Biochemist: The target is the ribosomal processing cysteine protease Prp, from Bacillota: MITVKIERNKDNNIIAFWAQGHAEYAPYGEDIICAAISAILQTAVFGLQEYLELKPDVSTDDGWLNCRLQSKLACDQEVKAILETMLVGLKETAKAYSDYIKIEEV

The starting binder is an antibody Fv: VH: QVQLVQSGAEVKKPGASVKVSCKASGYTYKYQFINWMRQAPGQGLEWMGWIYPKDGITTYADKFQGRVTFTLDTSISTAYMELSRLRSDDTAVYYCARPTGEDFNISALAIWGQGTLVTVSS VL: DVVMTQSPLSLPVTLGQPASISCRSSQSLRYSPDVTLLHWYLQKPGQSPQLLIYEASNRASGVPDRFSGSGSGTDFTLKISRVEAEDVGVYYCMQDLESPYTFGQGTKLEIK

Predicted structure:
């Protein structure tokens, strides 16, 4: 089970996200699920870093990307668009692989 | 050099409103958060909130919620703070301040206006 | 609200001697492993506040290296290695991790 965690501030803006766990998809399909989630998370981080020229706090834990923004930066409409689009992509992927991916709001 | 230039001192009666302006002059990044603070005579600094010029989004400290309004006129690079239903304990110097702007990730208030004294007396 | 407590509130110092100002927050100001949202300002007599130290330990542009900041949790210190006459004023710590942003009460530094 891959779990993607989303943290929001009091204004309901995404301020942090990270993933943990592993898909128990058959040996031939595990890489596809992990790759899909990794690509969605990384694209959002690159949007913040490369497009908006921000410096989010980014790290890797057990091969998974972790990202945190200062709470007030999350109010920016371009930041909101990138991160909410990321969340839409994660939710649609979780629908396609509902036995392997869970999205949790913390 | 980036500067924030505030409007001049004001004398008001209790129950009135005051509107303080804060104009960015020189080179400036208009998308940095404009913070408002006040300082009563002989007292410390108190944060009132901020406005984000890019999107017009505001945050007010709970103490001022319902009495303060931040607005912008982006055509003249000017932010405004309006405080209504003034009381004698609103007598203070009001400051606008912002981060440097070249590094959007640095939040510390590097650029301050000169301050605007608002005196509320009957 | 995050409470910021400064000590001492009044600090008489002899010219050329070191000074140290303490600031304590009611909760951790750590935003990330490398970033702590604690800032120091100096308000000289009759002037607007000016930024001295940002993110606990970084000197703002133009600030002399006799000023240094330290701390990373709830306990922070501003040090002046050798006080000069131009250092007179009120020093404030400030946090901007949690709204409402809050200042310490101020420490008035004076020359004896």
């Amino acid at each position: 089970m891959i779990t993607v965690k989303i943290e929001r501030n009091k204004d309901n803006n995404i301020i942090a996200f990270w993933a943990q766990g592993h898909a128990e998809y058959a040996p031939y399909g595990e890489d596809i699920i992990c790759a899909a989630i990794s690509a969605i998370l990384q694209t959002a981080v690159f949007g913040l870093q490369e497009y908006l020229e921000l410096k989010p706090d980014v790290s890797t834990d057990d091969g998974w990307l972790n990202c945190r923004l200062q709470s007030k930066l999350a109010c920016d409409q371009e930041v909101k668009a990138i991160l909410e689009t990321m969340l839409v992509g994660l939710k649609e992927t979780a629908k396609a692989y509902s036995d392997y991916i869970k999205i949790e709001e913390v | 050099q980036v500067q924030l230039v505030q409007s001049g001192a004001e004398v008001k009666k209790p129950g009135a409103s005051v509107k303080v302006s804060c104009k960015a002059s020189g080179y400036t990044y208009k998308y940095q958060f404009i913070n408002w603070m006040r300082q009563a005579p002989g007292q410390g600094l108190e944060w009132m909130g901020w406005i984000y010029p890019k999107d017009g989004i505001t945050t007010y400290a709970d103490k001022f919620q319902g009495r303060v309004t931040f607005t912008l006129d982006t055509s003249i690079s000017t932010a405004y703070m309006e405080l209504s239903r003034l009381r004698s304990d609103d007598t203070a110097v009001y400051y606008c301040a912002r981060p440097t702007g070249e590094d959007f990730n640095i939040s510390a208030l590097a650029i301050w206006g000169q301050g605007t004294l608002v005196t509320v007396s009957s | 609200d995050v409470v910021m407590t400064q000590s001492p509130l009044s600090l008489p110092v002899t010219l050329g001697q070191p000074a140290s100002i303490s600031c304590r927050s009611s909760q951790s100001l750590r935003y990330s492993p490398d970033v702590t949202l604690l800032h120091w300002y100096l308000q000289k007599p009759g002037q607007s506040p000016q930024l001295l130290i940002y993110e606990a330990s970084n000197r703002a542009s133009g600030v002399p290296d006799r000023f240094s900041g330290s701390g990373s949790g709830t306990d922070f210190t501003l040090k002046i290695s050798r006080v000069e006459a131009e250092d007179v004023g009120v020093y404030y710590c400030m946090q901007d991790l949690e709204s409402p942003y809050t200042f310490g009460q101020g420490t008035k530094l004076e020359i004896k």

Where do they meet?

Structural biologist: The VH loops cover the target's Leu54, Lys55 and the largely helical stretch from Lys72 to Glu78. VL CDR1 lies against strand residues Asp57, Arg68 and Leu69, and neighboring Gln70. All structures and binding changes here are predictions, not measurements. Numbering is sequential along each chain; residues without a VH or VL label are the target's.

Biochemist: Is VH phenylalanine 33 to glycine, with VL serine 32 to asparagine, harmful or helpful?

Structural biologist: VH Phe33 rests against Lys72 and Cys75, and VL Ser32 against Asp57. Very harmful, by prediction. No reliable pose emerges. Losing the ring may leave a gap, but neither mutation is tested alone.

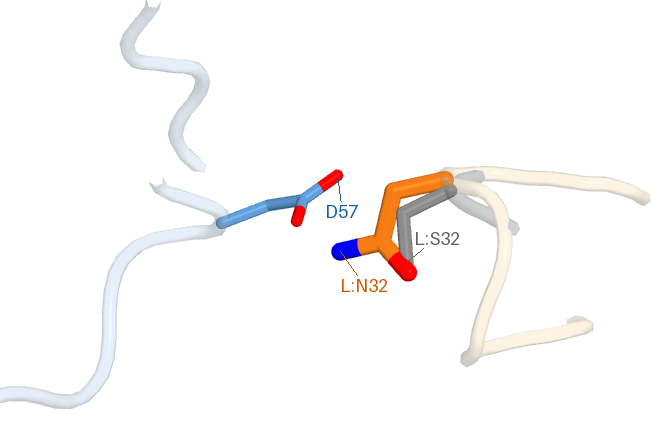
VL serine 32 to asparagine near Asp57, overlaid on the parent's pose, with the old side chain gray, the new orange and target residues blue. Throughout, dashed lines are the polar contacts of just the one model drawn; the description keeps to bonds found in a majority of the models.

Biochemist: Does VH tyrosine 52 to histidine, with VH aspartate 55 to asparagine, damage the interface?

Structural biologist: VH Tyr52 touches Cys75 and hydrogen-bonds to Asp76; VH Asp55 bonds to Gln77's backbone but sits near the like-charged Asp76. Yes, binding likely suffers badly. The mutant cannot be placed confidently, so the cause is uncertain.

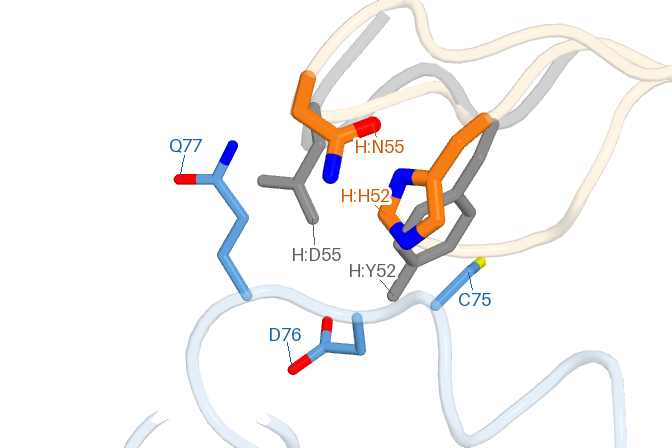
VH tyrosine 52 to histidine and aspartate 55 to asparagine, overlaid on the parent's pose near Cys75, Asp76 and Gln77.

Biochemist: What would you expect from VH lysine 54 to arginine?

Structural biologist: The lysine forms salt bridges with Asp76 and Glu78. Probably much weaker binding, with no dependable pose. The charge is preserved, so side-chain shape presumably matters too.

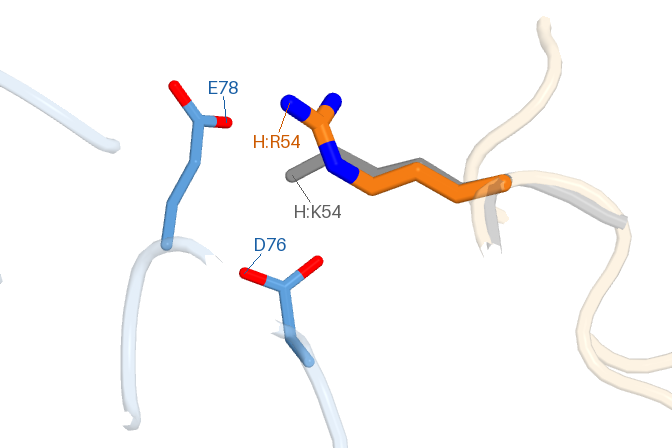
VH lysine 54 to arginine, overlaid on the parent's pose near Asp76 and Glu78.

Biochemist: How does VL tyrosine 31 to phenylalanine, with VL serine 32 to aspartate, compare with the parent?

Structural biologist: VL Tyr31 lies along Arg68, Leu69 and Gln70, hydrogen-bonding to their backbone; VL Ser32 touches Asp57. Predicted affinity matches closely, so the parent stays. Phenylalanine keeps the packing and reaches Asp57, suggesting the hydroxyl is dispensable. The aspartate puts like charge beside Asp57, so opposing effects may cancel.

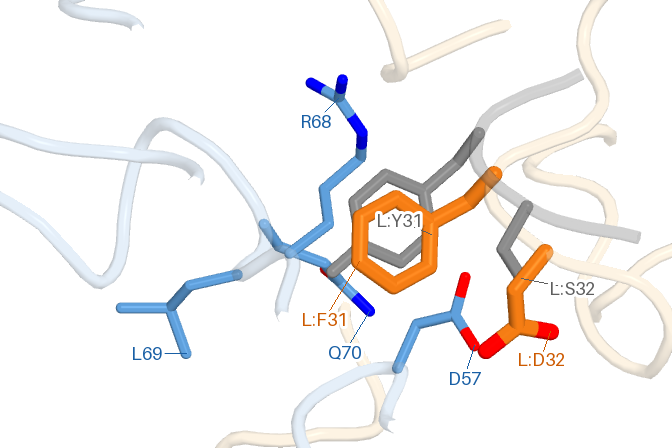
VL tyrosine 31 to phenylalanine and serine 32 to aspartate, with Asp57, Arg68, Leu69 and Gln70.

Biochemist: Does VH isoleucine 57 to threonine, with VL tyrosine 31 to phenylalanine, hurt or help?

Structural biologist: VH Ile57 contacts Cys75, and VL Tyr31 has those backbone bonds. It apparently helps, and this mutant becomes the parent. The threonine only grazes Cys75, while the phenylalanine covers Asp57 and Arg68 through Gln70. Elsewhere, VH Asn105 gains a bond to Glu53's backbone, and VH Asp55 loses both its Gln77 bond and its unfavorable closeness to Asp76. Neither mutation can take sole credit.

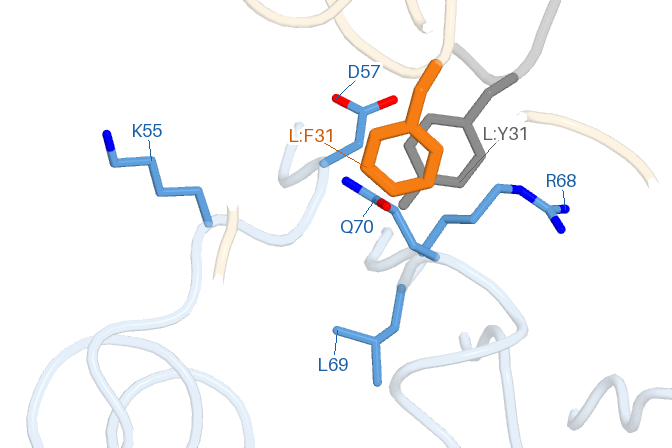
VL tyrosine 31 to phenylalanine, with Lys55, Asp57, Arg68, Leu69 and Gln70.

Biochemist: Does VH phenylalanine 104 to isoleucine damage the interface?

Structural biologist: In this parent, the ring just brushes Leu54 and Leu73. No, it likely benefits binding, and is carried forward. Isoleucine settles against Leu73, and VH Thr57 closes on Cys75. A smaller aliphatic side chain seems to fit this hydrophobic patch better.

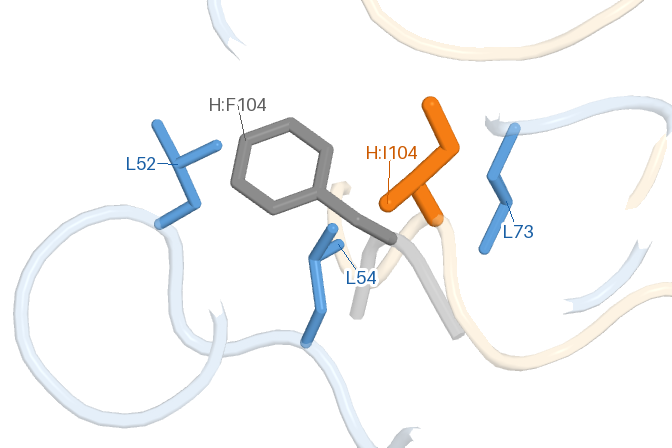
VH phenylalanine 104 to isoleucine, with Leu52, Leu54 and Leu73.

Biochemist: What should VL phenylalanine 31 to threonine do to binding?

Structural biologist: That ring spans Asp57 and Arg68 through Gln70. The mutation probably weakens binding greatly. Threonine makes no lasting contact, and the pose shifts, drawing VH Tyr52 off Cys75. It is presumably too short to reach the strand.

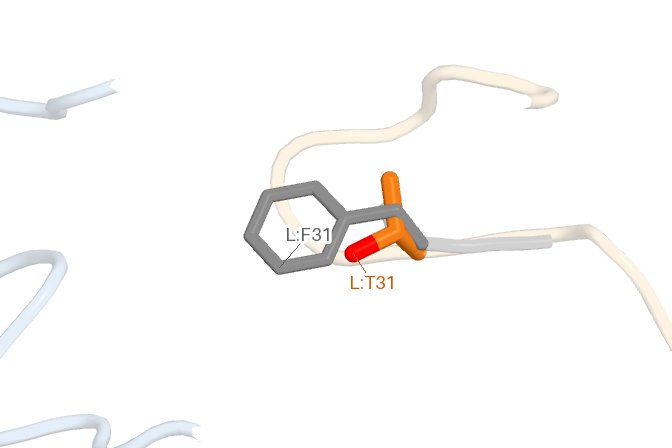
VL phenylalanine 31 to threonine, with the parent overlaid on the mutant's pose and no target residue close enough to draw.

Biochemist: How does VH proline 53 to valine, with VL leucine 37 to phenylalanine, compare?

Structural biologist: VH Pro53 has no stable target contact, and VL Leu37 skims Gln70. The mutant is predicted to outperform the parent, and replaces it. The valine also stays off the target, while the phenylalanine presses against Gln70. VH Tyr31 now engages Leu52's backbone and Leu54, and VH Ile104 reaches Lys55, though VH Asn105 releases Glu53 and Leu54. Fuller packing or a loop freed from proline could be responsible.

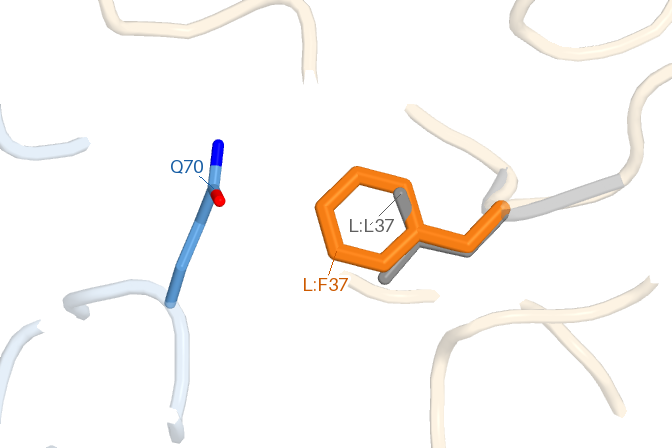
VL leucine 37 to phenylalanine beside Gln70, with the parent overlaid on the mutant's pose.

Biochemist: Is VH tyrosine 31 to arginine, with VL serine 32 to tyrosine, harmful or helpful?

Structural biologist: VH Tyr31 bonds to Leu52's backbone and lies on Leu54 and Leu73; VL Ser32 now hydrogen-bonds to Asp57. Very harmful, apparently. Arginine keeps the backbone bond without the leucine packing, and the new tyrosine touches Asp57 without bonding. Either loss could matter.

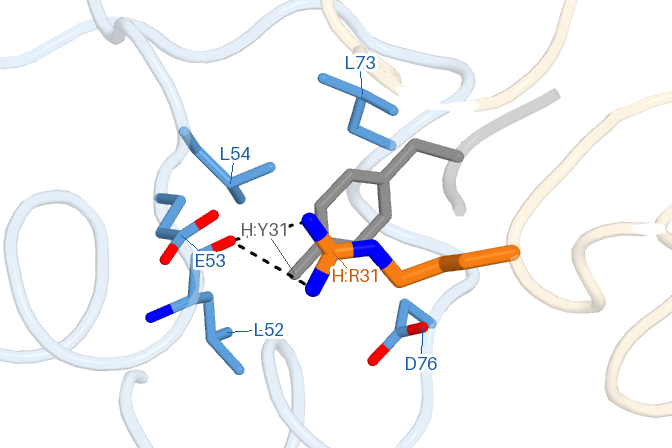
VH tyrosine 31 to arginine, with Leu52, Glu53, Leu54, Leu73 and Asp76.

Biochemist: Would VH tyrosine 31 to isoleucine, with VH tyrosine 52 to lysine, damage the interface?

Structural biologist: The first tyrosine meets the leucines, the second Cys75 and Asp76. Yes, binding likely suffers severely. There is no trustworthy pose to explain it, though removing two rings plausibly costs packing.

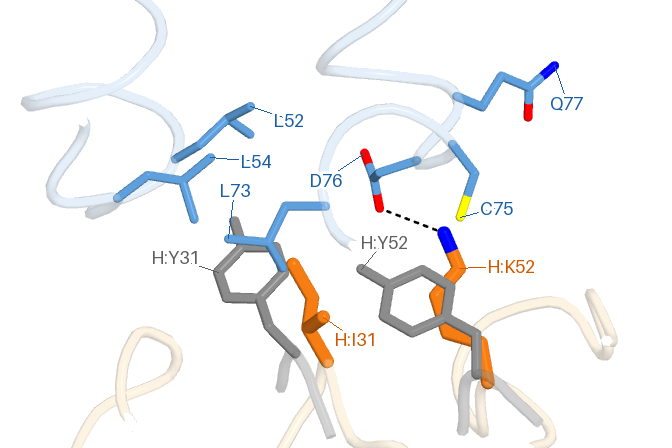
VH tyrosine 31 to isoleucine and tyrosine 52 to lysine, with Leu52, Leu54, Leu73, Cys75 and Asp76.

Biochemist: What do you expect from VH glutamine 32 to aspartate, with VH isoleucine 104 to phenylalanine?

Structural biologist: VH Gln32 makes no consistent contact; VH Ile104 sits against Leu54, Lys55 and Leu73. Probably weaker binding. The aspartate remains unengaged, and the ring makes only glancing contacts. That fits the earlier preference for isoleucine, although the aspartate may contribute.

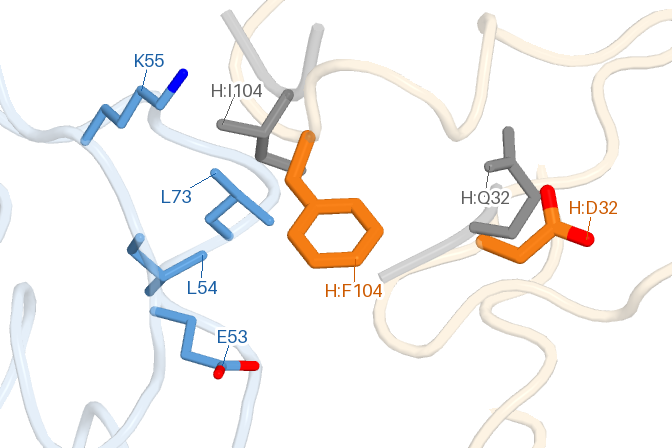
VH glutamine 32 to aspartate and isoleucine 104 to phenylalanine, with Glu53, Leu54, Lys55 and Leu73.

Biochemist: How does VH isoleucine 104 to proline, with VL aspartate 34 to asparagine, compare?

Structural biologist: The isoleucine has those same partners; VL Asp34 has no regular one. Predicted affinity is about equal, and the parent stays. Proline keeps Leu54 and Lys55 but loses Leu73, while the asparagine adds no contact. Another compact nonpolar residue seems acceptable here.

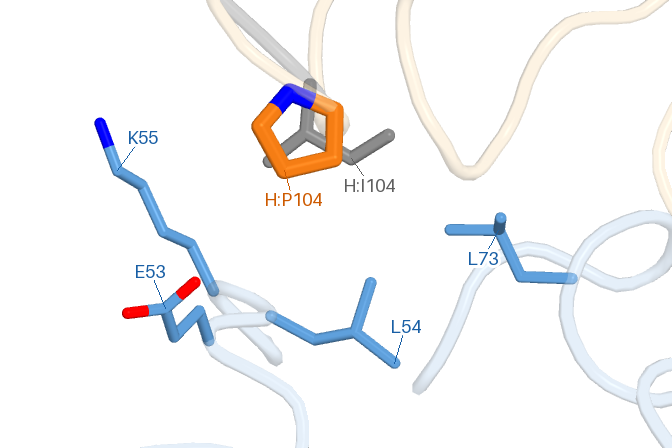
VH isoleucine 104 to proline, with Glu53, Leu54, Lys55 and Leu73.

Biochemist: Does VH tyrosine 31 to glutamate, with VH tyrosine 52 to histidine, hurt or help?

Structural biologist: These tyrosines contact the leucine patch and the Cys75–Asp76 pair, respectively. It apparently hurts greatly. Glutamate leaves the leucines and lies near Asp76, while histidine retains only Cys75. Repulsion and lost packing probably outweigh gains elsewhere, including a salt bridge from VH Asp103 to Lys55.

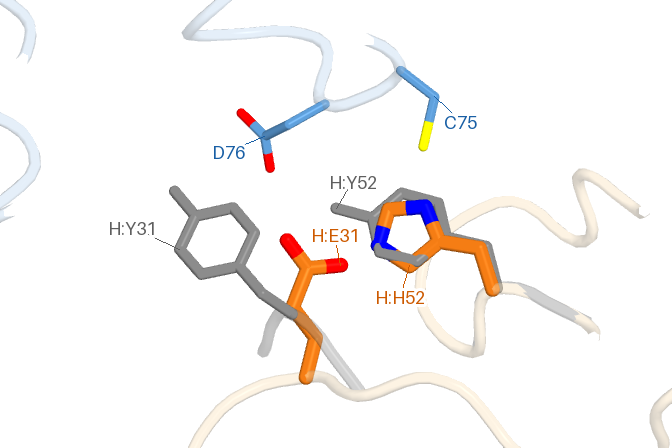
VH tyrosine 31 to glutamate and tyrosine 52 to histidine near Cys75 and Asp76, with the parent overlaid on the mutant's pose.

Biochemist: Does VL phenylalanine 31 to glutamate damage the interface?

Structural biologist: The ring lies along Arg68, Leu69 and Gln70. Yes, binding likely suffers heavily. Glutamate forms a salt bridge with Arg68, and VL Glu98 another with Lys10, but the ring's packing and VL Ser32's bond to Asp57 disappear. Exposed charge pairs seem a poor substitute for a broad aromatic face.

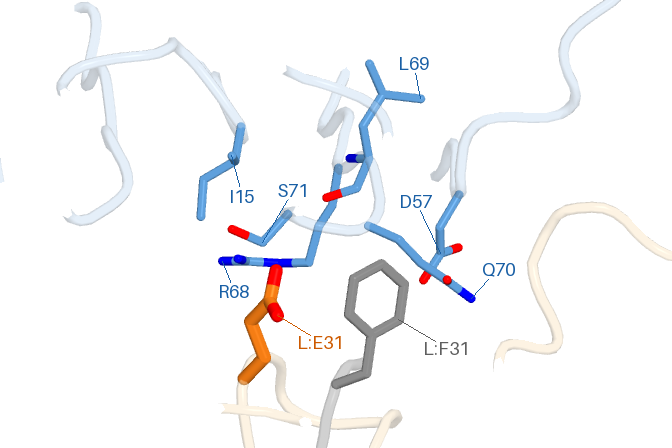
VL phenylalanine 31 to glutamate, with Asp57, Arg68, Leu69 and Gln70.

Biochemist: What should VH tyrosine 31 to tryptophan, with VL serine 32 to histidine, do?

Structural biologist: The tyrosine bonds to Leu52's backbone and covers Leu54 and Leu73; the serine bonds to Asp57. Binding probably weakens sharply. Tryptophan rests on Leu52 and Asp76 instead, histidine touches Asp57, and both hydrogen bonds vanish. Extra bulk may fit poorly at either position.

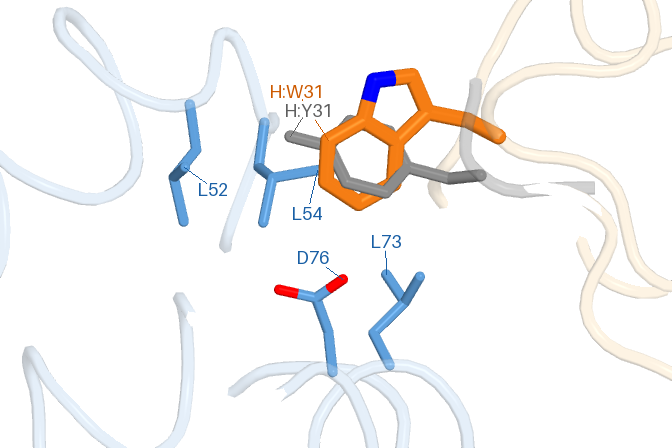
VH tyrosine 31 to tryptophan, with Leu52, Leu54, Leu73 and Asp76.

Biochemist: Which design ranks highest overall?

Structural biologist: The one carrying VH Val53, Thr57 and Ile104 with VL Phe31 and Phe37, predicted to bind far better than the start: VH: QVQLVQSGAEVKKPGASVKVSCKASGYTYKYQFINWMRQAPGQGLEWMGWIYVKDGTTTYADKFQGRVTFTLDTSISTAYMELSRLRSDDTAVYYCARPTGEDINISALAIWGQGTLVTVSS VL: DVVMTQSPLSLPVTLGQPASISCRSSQSLRFSPDVTFLHWYLQKPGQSPQLLIYEASNRASGVPDRFSGSGSGTDFTLKISRVEAEDVGVYYCMQDLESPYTFGQGTKLEIK

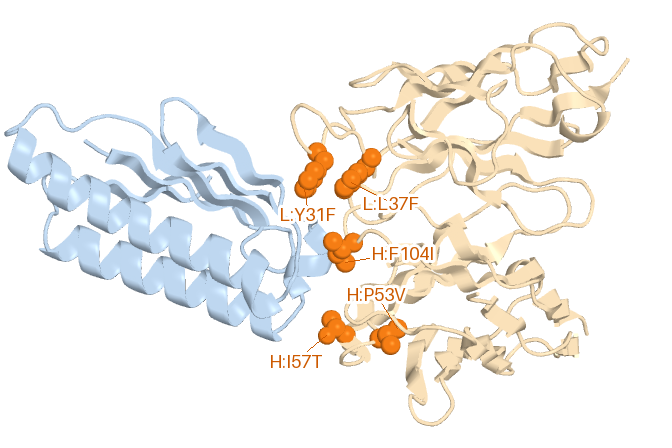
The whole final complex, with the target pale blue, the binder pale orange and side chains that differ from the start as orange spheres.

Biochemist: So what does this target want from a binder?

Structural biologist: The predictions favor an aromatic ring at VL 31 along Arg68 to Gln70, a compact nonpolar residue at VH 104 by the leucines, and lysine at VH 54 against Asp76 and Glu78. Single mutations support each.

Paired mutations suggest, less certainly, keeping VH Tyr31 on the leucine patch, VH Phe33 and VH Tyr52 around Cys75, small polar VL Ser32 at Asp57, and VL Phe37 on Gln70. VH Trp50 and VH Asn105 also make contacts but are never varied.

The predictions disfavor trading interface rings for small or charged residues, even when a salt bridge results, and assuming that a larger relative, such as arginine for lysine, will fit.